Side-chain replacements in a minibinder for a BlaI/MecI/CopY family regulator

The target is a transcriptional regulator of the BlaI/MecI/CopY family from Lactobacillales, possibly a single domain of the full protein.

Target sequence: MSAEESTKKAQDILSLYNILKEKVIPNLNSVSGIQFLDFIFSAPIFKAEQVSENLKISKRTTYTLLNKLIDKGYLSTDNAQRNKTYYCPQLLSIVQ

The site takes in the target's N-terminal helix, a helix end and loop near the middle of the chain, and the C-terminal stretch. The binder has 65 residues and faces this site with two helices.

Starting binder: SEEERLKRLLRGYRLAIRYLNGLPEVMRMIPGGHRSPVYRRILRDIRRYRRAAREAEEAIREARQ

All structures and binding outcomes here are computer predictions, not measurements. Each variant is compared with the parent sequence, meaning the best design so far, and replacements always refer to the binder.

Problem: What does Y49W, in helix 2, do to the starting design?

Solution: It is predicted to be harmless, though no better. Tyrosine lies against target M1, S6 and K9, and tryptophan keeps these neighbors while reaching A10. Either aromatic ring seems to suit this surface. Y49 stays.

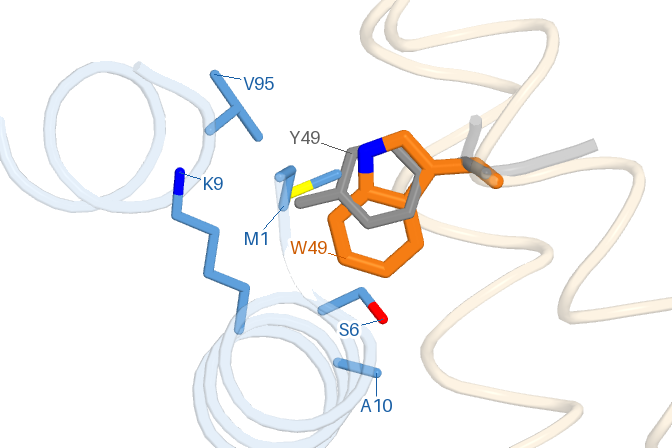
Y49W beside target M1, S6, K9 and A10, with the old side chain gray, the new one orange and target residues blue. In every panel, a dashed line is a polar contact in that particular model; the description keeps to bonds found in a majority of the models.

Problem: How do A16N and Y19A, both in helix 1, fare together?

Solution: The pair brings a large predicted loss and is discarded. Binder A16 only grazes target I13, but Y19 nestles among target F41, P44, L91, L92 and V95. The variant cannot be placed reliably. Stripping a ring from that hydrophobic cluster is a plausible cause, although the polar asparagine may share the blame.

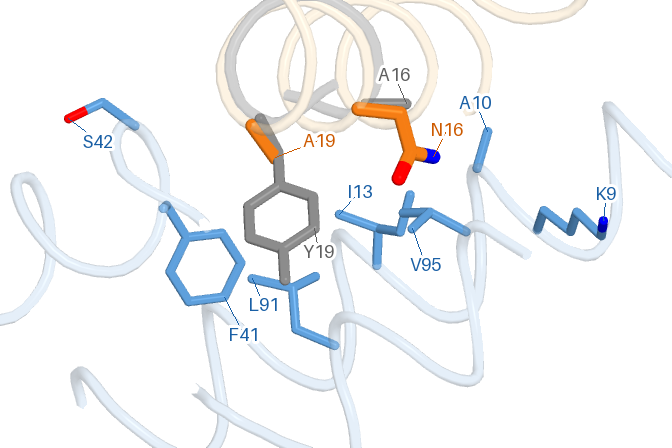
A16N and Y19A overlaid on the parent's pose, near target I13, F41, L91 and V95.

Problem: What follows from G12A in helix 1?

Solution: A large predicted gain makes this the new parent sequence. Glycine hardly reaches target A10, I13 and L14, whereas alanine rests against A10 and L14. The methyl group probably fills a small gap, and alanine also favors helices. Elsewhere, binder A16 meets target A10 and binder Y49 hydrogen-bonds to the target S6 backbone, while binder R48 and Y49 leave target M1.

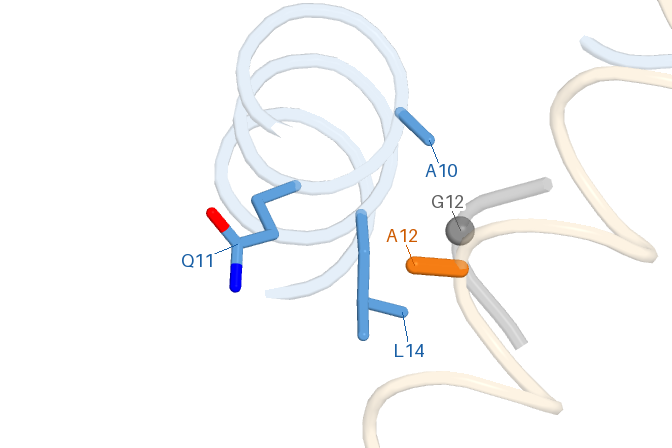
G12A with target A10, Q11 and L14.

Problem: How does Y19D in helix 1 affect the model?

Solution: It is predicted to be very harmful, so Y19 stays. Tyrosine contacts target F41, P44, L91 and V95, and its backbone hydrogen-bonds to that of F41. With aspartate, no dependable complex emerges. A short, charged side chain is presumably a poor match for these nonpolar neighbors.

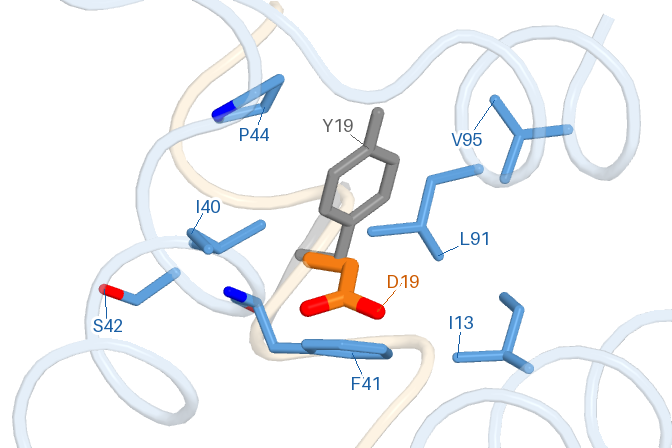
Y19D superimposed on the parent's pose, among target F41, P44, L91 and V95.

Problem: What is the effect of R18H in helix 1?

Solution: The predicted loss is large, and R18 is retained. Arginine lies against target S42 and hydrogen-bonds to the backbone of target D38, while the histidine variant has no reliable placement. Histidine is shorter and mostly uncharged, so reach or positive charge may matter here.

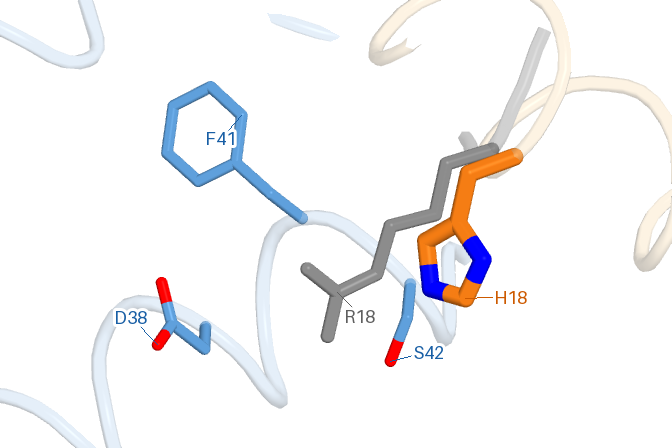
R18H overlaid on the parent's pose, with target D38, F41 and S42.

Problem: What happens with L23I in helix 1?

Solution: It is predicted to be helpful and joins G12A in the parent sequence. Both side chains touch target P44, and the backbone hydrogen bond between binder Y19 and target F41 disappears. Isoleucine's branching may fit the proline better, but the contacts do not explain the gain.

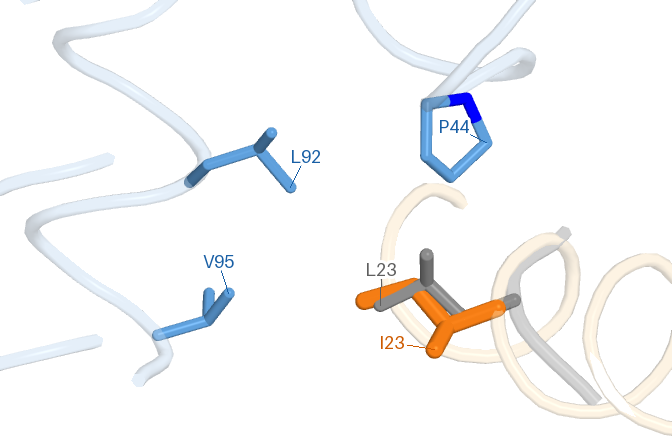
L23I near target P44, L92 and V95.

Problem: What comes of combining R8E and A12V in helix 1?

Solution: A large predicted loss rules the pair out. In the parent, binder R8 touches target L14, and binder A12 sits against target A10 and L14. The variant's position on the target is uncertain. Valine might crowd a tight space, or the charge reversal might be costly; this variant cannot separate them.

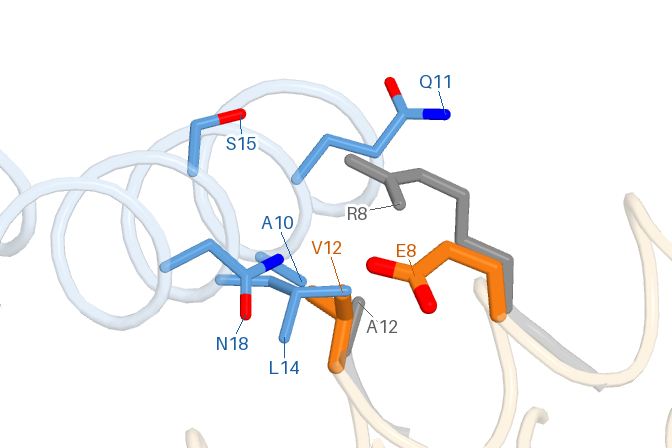
R8E and A12V laid over the parent's pose, near target A10, Q11 and L14.

Problem: How does Y19N in helix 1 compare with its parent?

Solution: It is predicted to be very harmful and is dropped. Tyrosine's contacts with target F41, P44, L91 and V95 give way to an unreliable model. Asparagine is neutral, so charge alone is unlikely to explain the aspartate result. Every variant lacking the ring so far suggests a need for hydrophobic bulk.

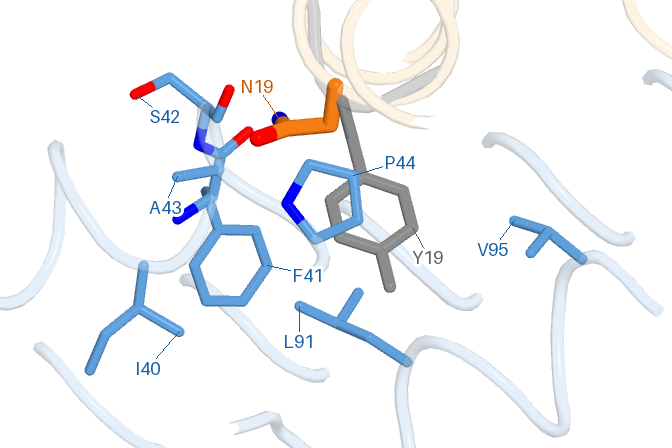
Y19N superimposed on the parent's pose, with target F41, P44, L91 and V95.

Problem: What do R8Q in helix 1 and A52Q in helix 2 do together?

Solution: They give a predicted gain, and both enter the parent sequence. Position 8 loosens its contact with target L14. Binder A52 has no lasting contact, but Q52 hydrogen-bonds to target S6, T7 and the backbone of A3. Glutamine's amide suits these polar groups and is a plausible source of the gain, though neither replacement is tested alone.

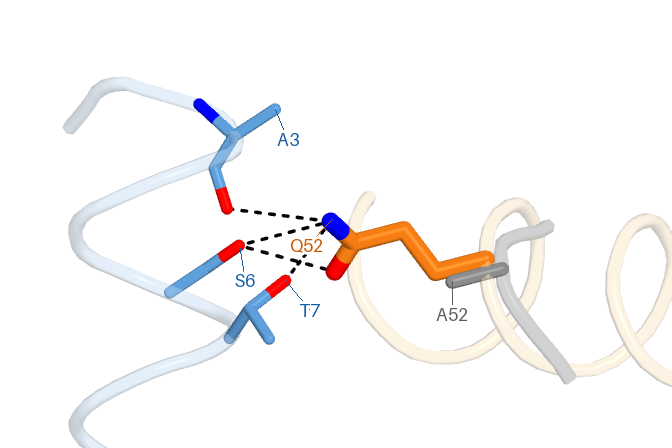
A52Q beside target A3, S6 and T7.

Problem: What does Q8E in helix 1 change?

Solution: Predicted binding is essentially unchanged, and Q8 stays. Glutamine only brushes target L14, while glutamate lies against it. Since glutamate is tolerated here, A12V becomes the likelier cause of the earlier loss with R8E, although the parent differs.

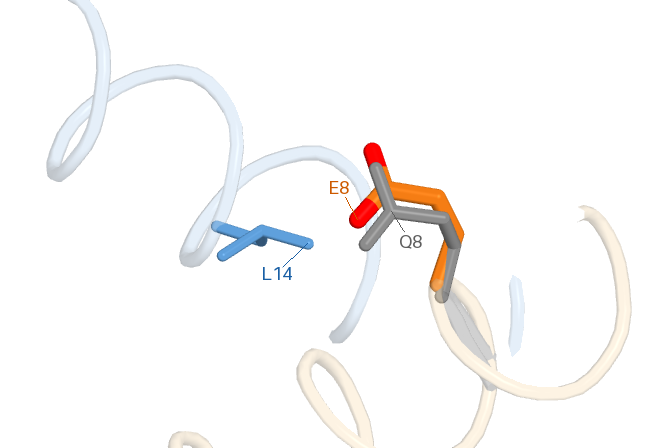
Q8E next to target L14.

Problem: How does A16M in helix 1 fare?

Solution: It is predicted to be harmless, with no benefit, so A16 remains. Alanine touches target A10, and the long, flexible methionine also reaches K9, I13 and V95. Binder R48 picks up target M1, while binder Q52 loses its bond to the target A3 backbone. A broader contact surface need not improve a design.

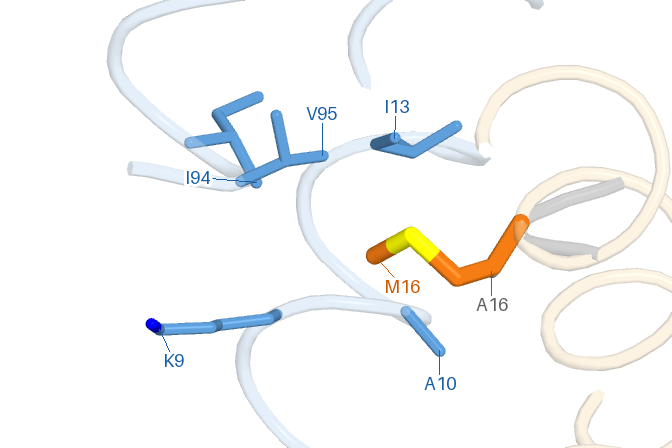
A16M among target K9, A10, I13 and V95.

Problem: What results from R18E in helix 1?

Solution: The variant shows a large predicted loss and is set aside. Arginine rests against target S42 in this parent, and glutamate leaves no trustworthy arrangement. Like histidine, it lacks arginine's length and firm positive charge, which may matter near the acidic target D38.

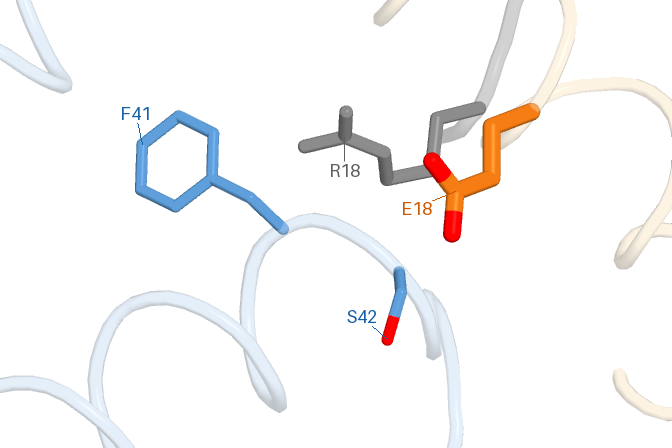
R18E overlaid on the parent's pose, beside target F41 and S42.

Problem: What is the outcome of L20H in helix 1?

Solution: The prediction is neutral, and L20 is kept. Leucine and histidine both contact target V95. Tolerance of a more polar ring suggests that this position is less demanding than neighboring Y19.

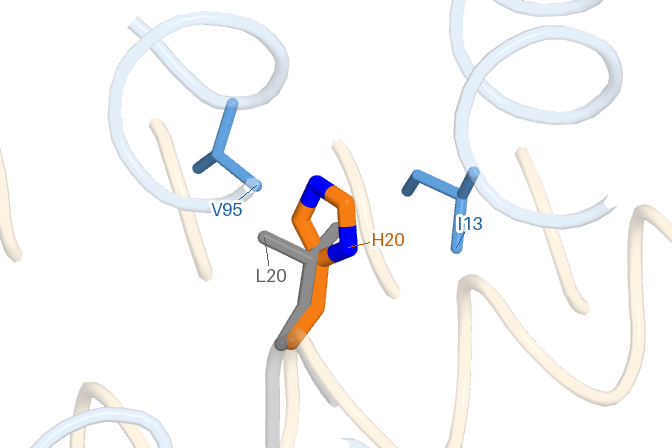
L20H with target I13 and V95.

Problem: How do Y13W in helix 1 and R41Q in helix 2 act together?

Solution: They are predicted to be very harmful, and neither is kept. Binder Y13 lies against target T7 and A10 and hydrogen-bonds to T7; tryptophan, lacking the hydroxyl, only skims them. Binder R41 touches target Q96 and bonds to the target V95 backbone, whereas glutamine merely grazes target M1. Binder Q52 also loses its bonds to target A3 and S6. Either replacement could be responsible.

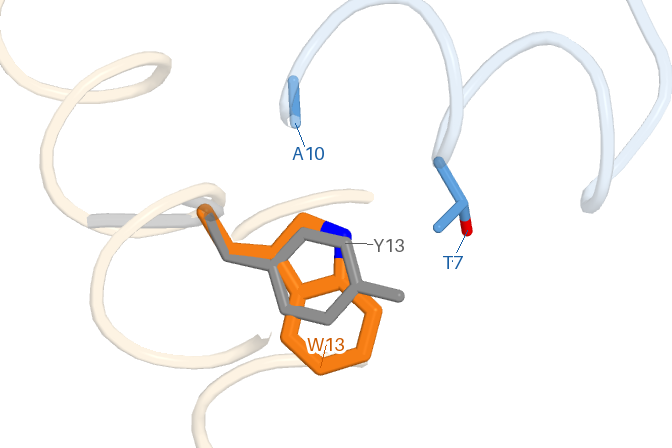
Y13W beside target T7 and A10.

Problem: What do L15Y and Y19F, both in helix 1, do as a pair?

Solution: The result is a predicted loss, leaving the parent unchanged. Binder L15 contacts target I13, L14, Y17 and F41, but tyrosine keeps only L14 and Y17. Binder F19 preserves Y19's hydrophobic neighbors and adds target L92. The contacts cast more suspicion on L15Y, though a role for the missing Y19 hydroxyl cannot be excluded.

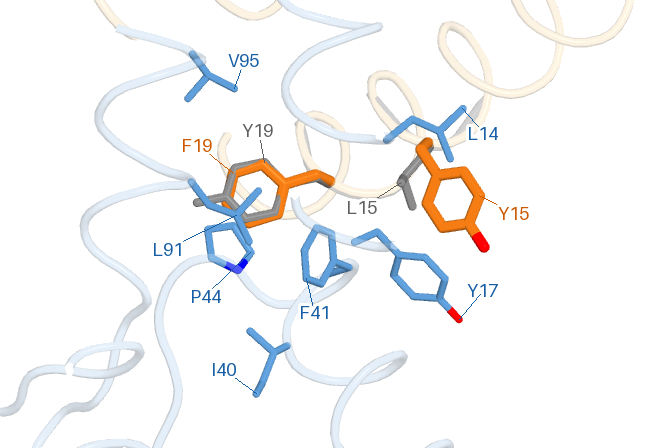
L15Y and Y19F amid target L14, Y17, F41, P44, L91 and V95.

Problem: What does R41Y in helix 2 do?

Solution: It is predicted to be harmful, so R41 stays. Arginine's bond to the target V95 backbone and its contact with target Q96 vanish, and tyrosine finds no stable partner. As with glutamine, these contacts are lost, suggesting that the target's C-terminal end suits a long, positive hydrogen-bond donor.

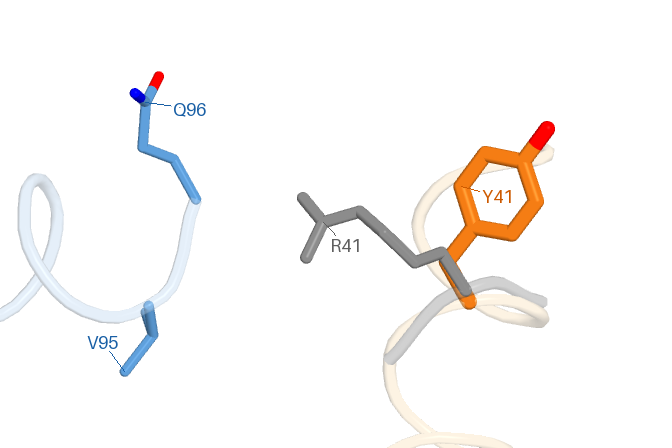
R41Y near target V95 and Q96.

Problem: How does D45H in helix 2 turn out?

Solution: A predicted loss keeps D45 in place. Aspartate touches target M1, while histidine leaves it and only brushes target V95. Binder R18 regains its bond to the target D38 backbone, without rescuing the variant. Aspartate's size or charge may matter, but the contacts offer little explanation.

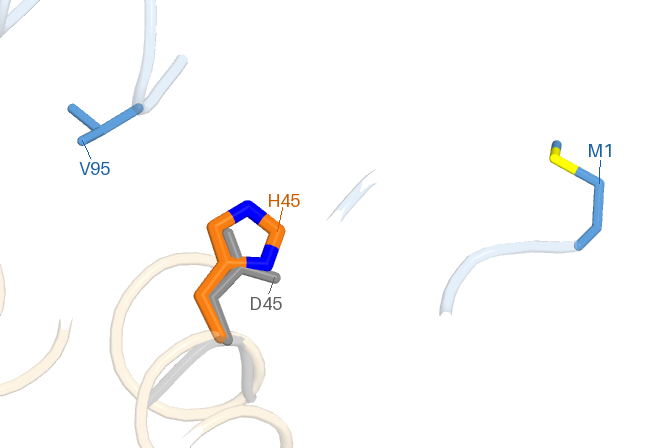
D45H with target M1 and V95.

Problem: What is the effect of R48Q in helix 2?

Solution: Little changes in the predicted binding, and R48 is retained. Both residues hydrogen-bond to the target M1 backbone, and glutamine turns a contact with target S6 into a hydrogen bond. Binder R18 bonds to the target D38 backbone, while binder Q52 loses its bond to target A3. Positive charge appears dispensable here.

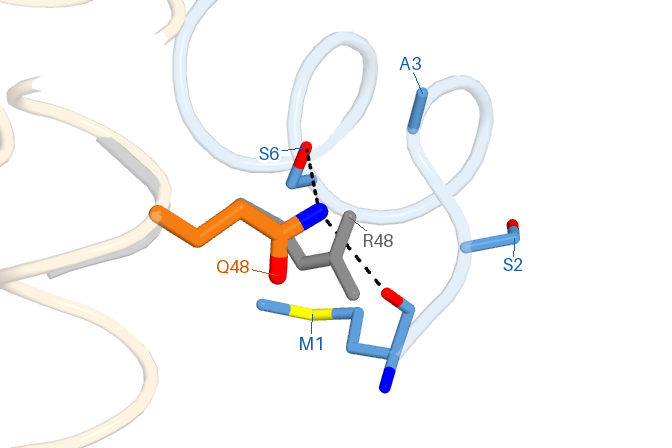
R48Q beside target M1, S2, A3 and S6.

The best design carries R8Q, G12A, L23I and A52Q. It shows a large predicted gain over the start, and its interface is modelled with confidence.

Final binder: SEEERLKQLLRAYRLAIRYLNGIPEVMRMIPGGHRSPVYRRILRDIRRYRRQAREAEEAIREARQ

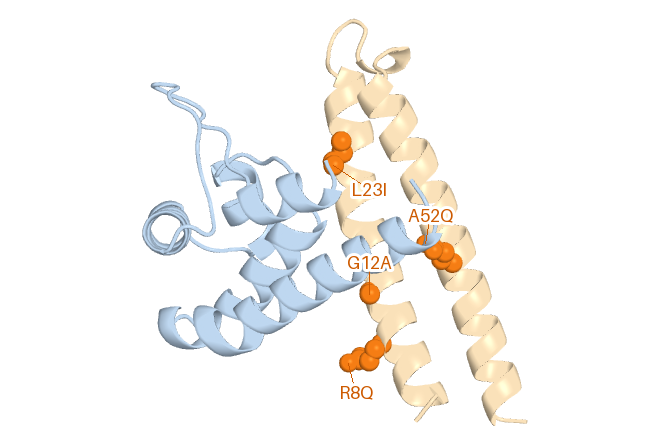
The final complex, with the target pale blue, the binder pale orange and side chains that differ from the start as orange spheres.

The predictions favor a hydrophobic core on binder helix 1. Position 19 wants an aromatic ring, with tyrosine best supported, against target F41, P44, L91 and V95. Position 12 favors alanine against target A10 and L14, and position 23 prefers isoleucine to leucine against target P44. Binder L15 and Y13 are worth keeping along the target's first helix, although both are replaced only in pairs.

Around this core, the predictions favor polar side chains: arginine at binder 18 near target S42, arginine at 41 by the target's C-terminus, aspartate at 45 by target M1, and probably glutamine at 52 for target A3, S6 and T7. Binder positions 8, 16, 20, 48 and 49 each accept an alternative with no predicted benefit. The changes to avoid are small polar or charged residues at 19, replacements of R18 or R41, histidine at 45, and glycine or, probably, valine at 12.